The target is the N-terminal SAM-like domain of a phage integrase from bacteria.

Target sequence: MQDDVYDKASEEIRTANALVLDEFGRWLEESKLSENTISNHVSNIDFYINEFLLYEELTTPEEGMFKVGGFLGFWFIKKAMWASAASLKSCAASLKKFYTFMADKGRVDKEDLRLMKREIKADMPEWLATLARYDDPDTDLDDVWVY

Starting nanobody, numbered sequentially along its chain: QVQLVESGGGLVQAGDSLRLSCAASGRTIRYYNVGWFRQALGKEREFVAVINHNGGSTYYTDSVKGRFTISRDNAKNTVYLQMNSLKPEDTAVYYCARQRAGLNGLLTGPEDYDYWGQGTQVTVSS

The predicted pose of the binder on its target:
Amino acid sequence: MQDDVYDKASEEIRTANALVLDEFGRWLEESKLSENTISNHVSNIDFYINEFLLYEELTTPEEGMFKVGGFLGFWFIKKAMWASAASLKSCAASLKKFYTFMADKGRVDKEDLRLMKREIKADMPEWLATLARYDDPDTDLDDVWVY
Amino acid sequence: QVQLVESGGGLVQAGDSLRLSCAASGRTIRYYNVGWFRQALGKEREFVAVINHNGGSTYYTDSVKGRFTISRDNAKNTVYLQMNSLKPEDTAVYYCARQRAGLNGLLTGPEDYDYWGQGTQVTVSS
């Protein structure tokens, strides 16, 4: 019973997210990016707003701007079997593009956007180091996130 | 909810051609890779072909290479499978599917796809 209410609410957010993704794709097309780059950004943000933000909570893309560190520094590393230094950097670039788009549309605060970008820049070295520890077959999983 | 709808199946004779269509509604497939799979009676679903988001790259299973062509028209939100020189071994239900977001490359496993159509039957008589 309660699972049906949760599933309906999740599907409503997914429907809205599909519209946001289409709008984001069109916005990227205005910036003269290659079709491959646009597809990568849309695909990365689709994964973020639908797989990550809706994993165990009902989080909107607007609220999701505050969860970028948890995604790049923990969830993506642990949950995405294909995670690599390249894909983590690619996701970070896409998140910066997406939330710039959201700020341009007045959907997130520009100062919060600036703080998010600063977090990514400051923490990226540690996120890459965490990924390397997680991928090391000799590392105890308890030692990956000790700090 | 997004649905992929296949059409163009039917009963044909060996050597004939068919063109399958996969139309998407509710979501664009413009930015995504799309694949065709098929399932013969009593068998597991198997990969047939995949096309990247802009049509610049394609990949085919060996048994259809040279006979089948995957293509797309993003303005119509549609992907096609042109099947030439059909053989009785091509008899199956054909499914289109959208490759899961966040994955790189043209992937061939059914587990790499998340939005599936209901399928269209292709029957090739000898």

None of these binders has been made or tested, so every structure and outcome here is a prediction.

## Trial 1: Positions 101 and 103

What happens if we change the binder's alanine 101 to glycine and leucine 103 to isoleucine? Both sit in CDR3, the third binding loop, where Ala101 rests against target Ser43 and Asp46, and Leu103 against target Trp82.

The modelled interface deteriorates, so the starting design remains the current lead. Ile103 still meets target Trp82, but Gly101 only grazes target Ser43 and Phe47. Losing alanine's methyl group may cost packing and loosen the loop.

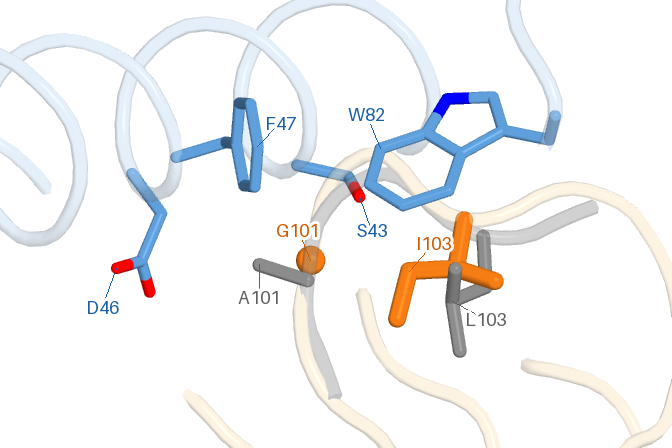
Alanine 101 to glycine and leucine 103 to isoleucine, old side chains gray and new ones orange, with target Ser43, Asp46, Phe47 and Trp82 in blue. Only one of the repeated predictions is pictured each time, with dashes for its possible hydrogen bonds; a bond that most other predictions lack is treated as absent in the text.

## Trial 2: Across three loops

What about tyrosine 31 to tryptophan, histidine 53 to phenylalanine, asparagine 104 to lysine and aspartate 114 to histidine? In CDR1, Tyr31 lies against target Gly25, Ile38 and Val42 and hydrogen-bonds to Glu29. In CDR2, His53 touches target Glu35 and hydrogen-bonds to Asn36 and Ser39. In CDR3, Asn104 has no lasting contact, and Asp114 sits near target Glu51.

The modelled interface improves, and all four changes are carried forward. Trp31 spreads over target Glu29, Glu35, Ile38, Ser39 and Val42, while Phe53 keeps histidine's neighbours without its hydrogen bonds. Binder Arg30 switches its salt bridge from target Glu29 to Glu35. Broader packing and relief of the repulsion at position 114 are plausible reasons, though neither is isolated.

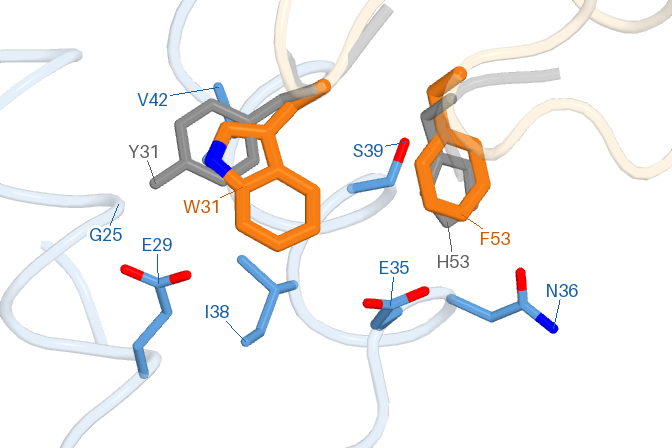
Tyrosine 31 to tryptophan and histidine 53 to phenylalanine, beside target Glu29, Glu35, Asn36 and Ser39.

## Trial 3: Two serines

How does the design respond to changing arginine 30 to serine and glycine 102 to serine? Arg30 pairs with target Glu35, and the Gly102 backbone hydrogen-bonds to target Ser43 and Trp82.

The modelled interface deteriorates sharply, and the binder can no longer be placed reliably. Glycine allows backbone shapes that other residues resist, so serine may disturb those hydrogen bonds.

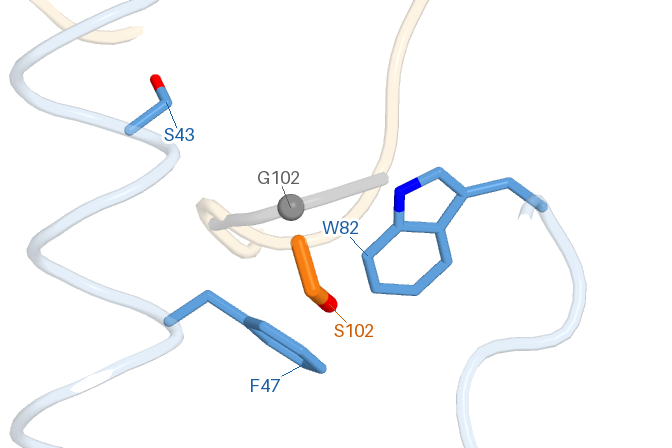
Glycine 102 to serine, with target Ser43, Phe47 and Trp82.

## Trial 4: Exchanging rings

What follows from tryptophan 31 to tyrosine, phenylalanine 53 to tryptophan, glutamine 99 to glycine and leucine 103 to isoleucine? The two existing rings share target Glu35 and Ser39, Leu103 touches target Trp82, and Gln99 in CDR3 has no regular partner.

The result is a large deterioration, with no dependable binding arrangement. A bulkier ring at 53 or a floppier CDR3 could be responsible, but there are no trustworthy contacts to check.

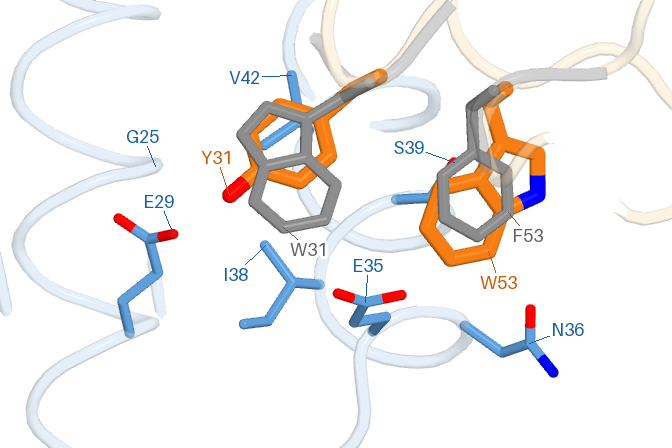
Tryptophan 31 to tyrosine and phenylalanine 53 to tryptophan, overlaid on the earlier pose near target Glu29, Glu35 and Ser39.

## Trial 5: Around target Asp46

Suppose we change tyrosine 32 to histidine and alanine 101 to threonine: what would you expect? Tyr32 in CDR1 touches target Val42 and hydrogen-bonds to Asp46, while Ala101 lies against target Ser43 and Asp46.

The modelled interface deteriorates greatly. The binder shifts, both new residues settle on target Ser43, and binder Gly102 loses its bond to that serine, although binder Tyr115 gains one to target Glu51. Threonine's branched side chain may need more room than this spot offers.

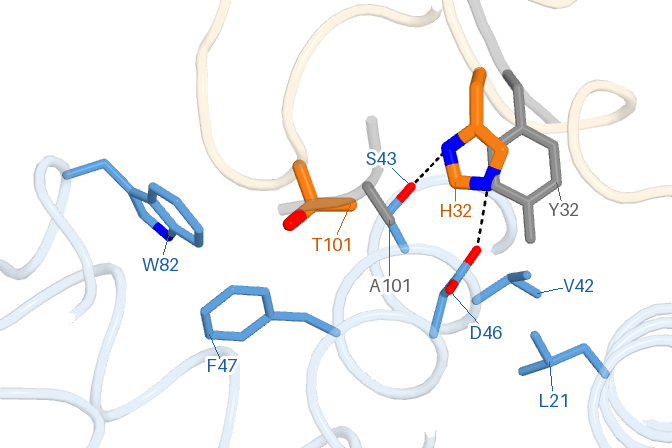
Tyrosine 32 to histidine and alanine 101 to threonine, with target Val42, Ser43 and Asp46.

## Trial 6: Hydrophobic swaps

Where do tryptophan 31 to phenylalanine and alanine 101 to isoleucine take us? Trp31 covers the patch around target Ile38 and Val42, and Ala101 sits on target Ser43 and Asp46.

They produce a much poorer model, in which the binder's position is uncertain. Crowding at 101 is again a reasonable guess, though the smaller ring at 31 may contribute.

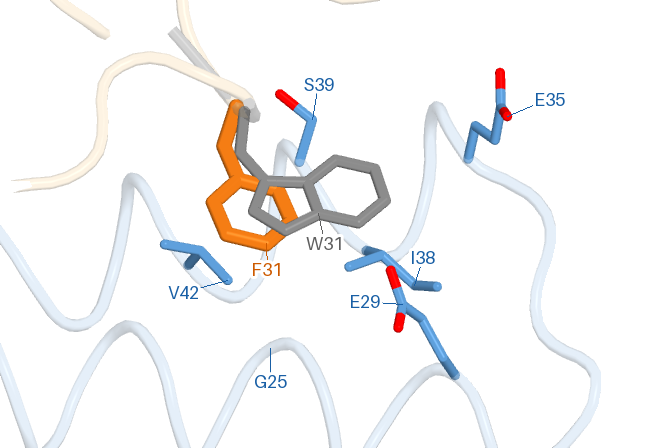
Tryptophan 31 to phenylalanine, facing target Glu29, Ile38, Ser39 and Val42.

## Trial 7: Polar groups in CDR1

What is the effect of arginine 30 to glycine and tyrosine 32 to phenylalanine? Arg30 forms a salt bridge with target Glu35, and Tyr32 a hydrogen bond with target Asp46.

The modelled interface holds about level, and the current lead stays. Both bonds disappear, but Phe32 lies against target Val42, Ser43 and Asp46, and binder Thr28 picks up target Leu21. Either the bonds contribute little or the new packing compensates. This also points suspicion toward position 102 in trial 3.

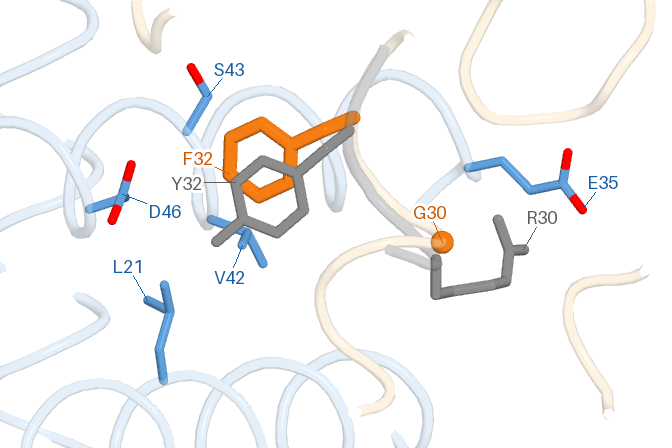
Arginine 30 to glycine and tyrosine 32 to phenylalanine, with target Glu35, Val42 and Asp46.

## Trial 8: Near target Ala18 and Trp82

How would you judge arginine 27 to tryptophan, asparagine 54 to serine, glycine 102 to tyrosine and leucine 103 to methionine? Arg27 in CDR1 touches target Ala18, and Asn54 in CDR2 brushes target Glu35. Gly102 bonds to target Ser43 and Trp82, and Leu103 leans on that same tryptophan.

Here the modelled interface deteriorates. Tyr102 reaches target Phe47 and Trp82, but the backbone bonds are gone and Met103 finds no stable contact. Added aromatic packing apparently fails to replace the original loop's close fit.

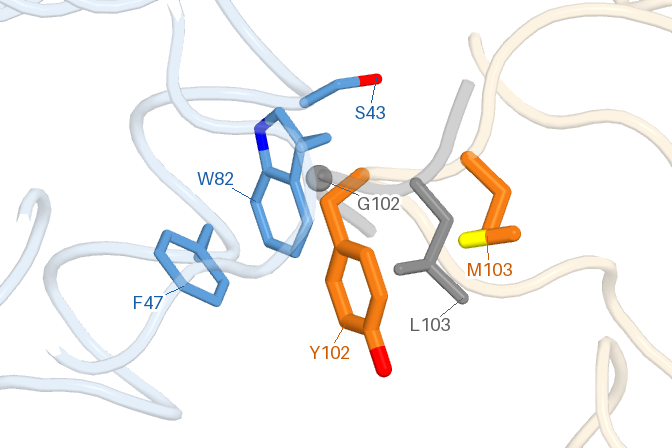
Glycine 102 to tyrosine and leucine 103 to methionine, beside target Ser43, Phe47 and Trp82.

## Trial 9: Positions 32 and 98

What if we change tyrosine 32 to asparagine and arginine 98 to glycine? Both engage target Asp46, Tyr32 through a hydrogen bond and Arg98, from CDR3, through a salt bridge.

A severe deterioration follows, leaving no credible placement. Since trial 7 tolerates losing the hydrogen bond, the likelier causes are the missing salt bridge, the missing ring, or both.

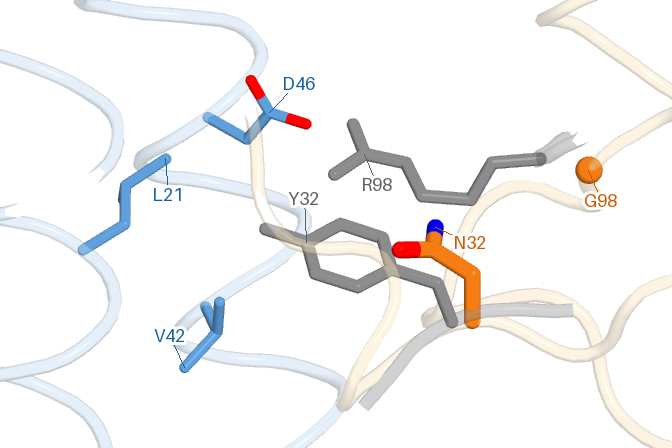
Tyrosine 32 to asparagine and arginine 98 to glycine, with target Leu21, Val42 and Asp46.

## Trial 10: Redistributing bulk

What comes of tyrosine 32 to threonine, phenylalanine 53 to methionine, alanine 101 to leucine and glycine 102 to glutamine? Tyr32 contacts target Val42 and Asp46, Phe53 covers target Glu35, Asn36 and Ser39, and both small residues meet target Ser43.

The modelled interface deteriorates badly, and its geometry is unresolved. Removing two rings while enlarging two closely fitted residues could spoil packing in several places.

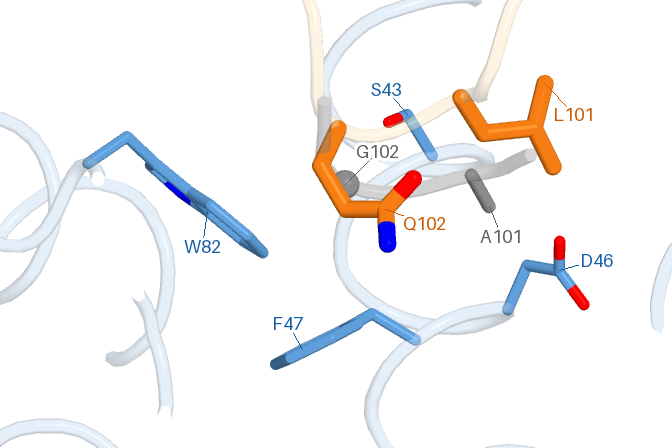
Alanine 101 to leucine and glycine 102 to glutamine, near target Ser43, Asp46, Phe47 and Trp82.

## Trial 11: Charge in CDR1

Does it matter if we change arginine 27 to phenylalanine and asparagine 33 to aspartate? Arg27 rests on target Ala18, while Asn33 makes no persistent contact.

It does: the modelled interface improves, and both changes enter the current lead. Phe27 only skims target Ala18, and Asp33 has no steady partner. Binder Thr28 gains a hydrogen bond to target Asp22, while some packing fades at binder positions 31, 32 and 101. The loop may settle differently, but the contacts do not clearly explain the gain.

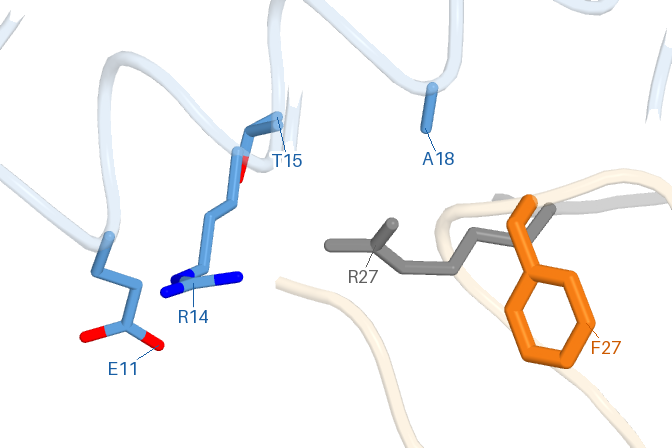
Arginine 27 to phenylalanine, with target Glu11, Arg14, Thr15 and Ala18.

## Trial 12: A set with proline

What do tryptophan 31 to tyrosine, phenylalanine 53 to proline, lysine 104 to phenylalanine and threonine 108 to isoleucine do together? Trp31 lies on target Glu29, Ile38 and Val42, and Phe53 on target Glu35, Asn36 and Ser39. Lys104 now touches target Asn40, while Thr108 in CDR3 has no regular contact.

The modelled interface deteriorates. Tyr31 hydrogen-bonds to target Glu29 and Phe104 meets target Asn40 and Ser90, but Pro53 retains only target Ser39, and binder Arg30 loses its bridge to target Glu35. Reduced coverage around that glutamate may outweigh the gains.

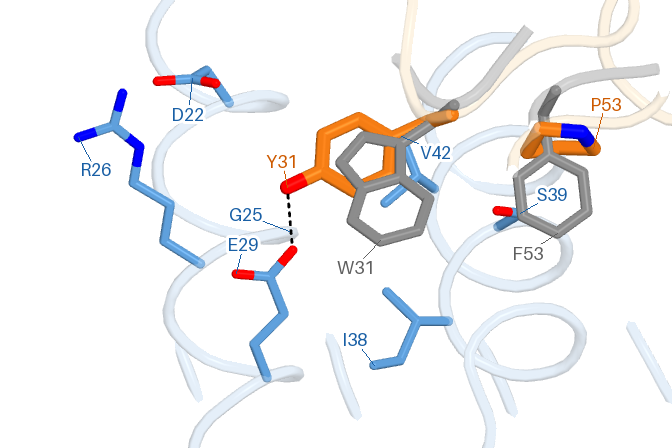
Tryptophan 31 to tyrosine and phenylalanine 53 to proline, beside target Glu29, Ile38, Ser39 and Val42.

## Trial 13: Positions 32 and 53

Which way do tyrosine 32 to phenylalanine and phenylalanine 53 to isoleucine move the design? Tyr32 hydrogen-bonds to target Asp46, and Phe53 spans target Glu35, Asn36 and Ser39.

They move it toward a poorer modelled interface. Phe32 touches target Val42 instead, and Ile53 lets go of target Asn36. Because Phe32 is tolerated in trial 7, losing the flat ring at 53 seems the likelier cause, although the surrounding sequence differs.

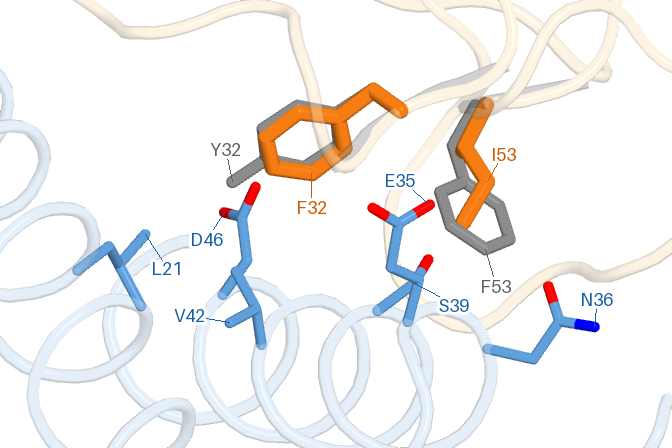
Tyrosine 32 to phenylalanine and phenylalanine 53 to isoleucine, with target Asn36, Ser39, Val42 and Asp46.

## Trial 14: An arginine in CDR2

What should we expect from phenylalanine 27 to isoleucine, phenylalanine 53 to glycine, asparagine 54 to arginine and histidine 114 to methionine? Phe53 covers target Glu35, Asn36 and Ser39, while the other three lightly brush target Ala18, Glu35 and Glu51, respectively.

The modelled interface deteriorates, even though Arg54 forms salt bridges with target Glu29 and Glu35. Gly53 hardly reaches the target, and binder Arg30 loses its own bridge and ends up near the like charge of target Arg26. The new bridges probably just displace an existing one, while the ring's packing is lost.

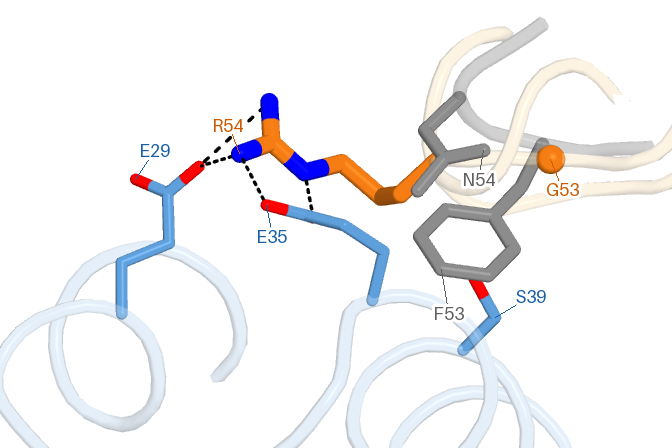
Asparagine 54 to arginine and phenylalanine 53 to glycine, with the old binder overlaid on the new pose by target Glu29, Glu35 and Ser39.

## Trial 15: Charge in CDR3

How about lysine 104 to leucine and histidine 114 to aspartate? Lys104 rests against target Asn40, and His114 just reaches target Glu51.

The modelled interface deteriorates markedly. Leu104 grazes target Asn40 and Asp114 has no lasting contact, differences too small to explain the drop. Removing a positive charge and adding a negative one may be unfavorable near this acidic surface.

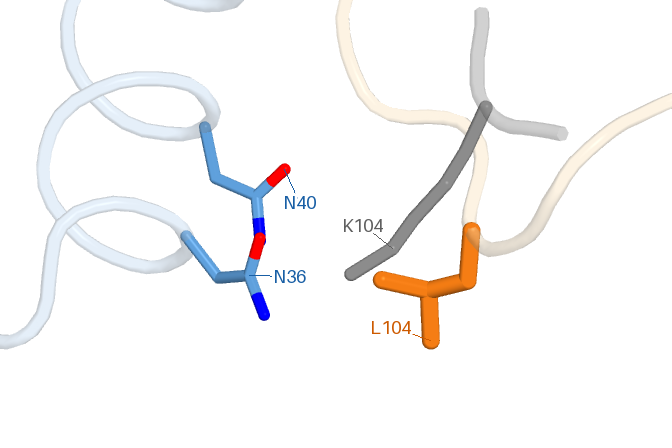
Lysine 104 to leucine, near target Asn36 and Asn40.

## Trial 16: Positions 32 and 103

What happens when tyrosine 32 to histidine is paired with leucine 103 to isoleucine? Tyr32 hydrogen-bonds to target Asp46, and Leu103 leans on target Trp82.

The modelled interface improves, and both changes are kept. His32 only brushes target Asp46, while Ile103 stays on target Trp82. Elsewhere, the backbones of binder Gln1 and Thr28 bond to target Thr15 and Asp22, respectively, and binder Trp31 regains target Glu35 but loses its backbone bond to Ser39. A subtle repositioning may account for the gain. Both changes appear earlier in unsuccessful combinations, which suggests that their companions or the surrounding sequence matter.

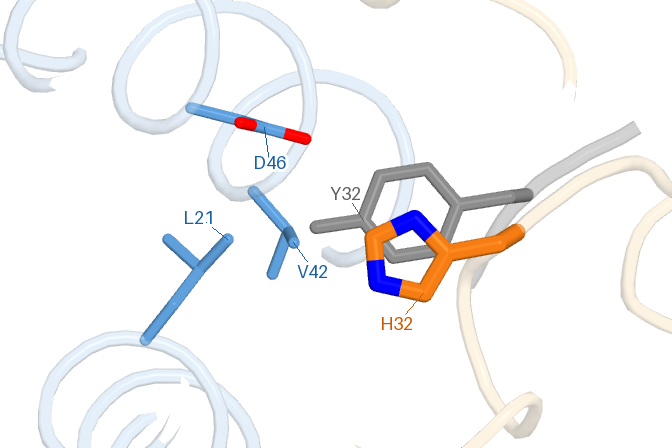
Tyrosine 32 to histidine, with target Leu21, Val42 and Asp46.

## What the predictions favor

The best design overall comes from trial 16, with a confidently modelled interface that is far better than the starting one. It carries Phe27, Trp31, His32, Asp33, Phe53, Ile103, Lys104 and His114.

Final sequence: QVQLVESGGGLVQAGDSLRLSCAASGFTIRWHDVGWFRQALGKEREFVAVINFNGGSTYYTDSVKGRFTISRDNAKNTVYLQMNSLKPEDTAVYYCARQRAGIKGLLTGPEDYHYWGQGTQVTVSS

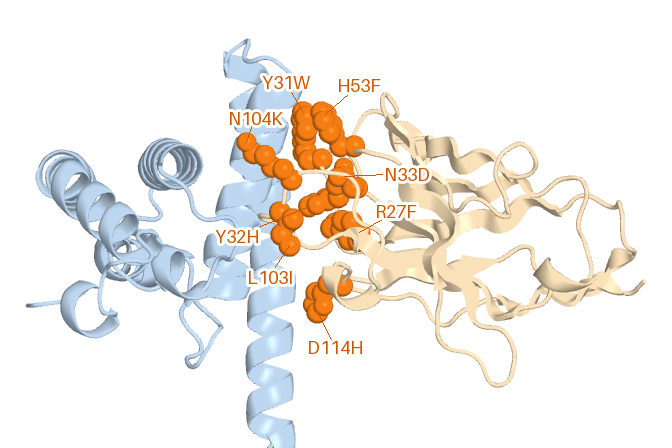
The whole final complex, with the target pale blue, the binder pale orange and side chains that differ from the start as orange spheres.

On this largely helical, acidic surface, the predictions favor broad aromatic side chains at binder positions 31 and 53: tryptophan over the patch around target Ile38 and Val42, and phenylalanine against target Glu35 and Ser39. Binder arginines complement the acids, with Arg30 pairing with target Glu29 and Glu35, Arg98 with target Asp46, and Arg100 with target Glu51, though Arg30 appears replaceable.

In CDR3, the models favor alanine at 101, glycine at 102 with its backbone bonded to target Ser43 and Trp82, and isoleucine or leucine at 103 against that tryptophan. Binder position 32 accepts several rings, depending on context. The things to avoid, all inferred from combined changes, are extra bulk at 101 or 102, loss of the ring at 53 or of Arg98, and a more negative charge across positions 104 and 114.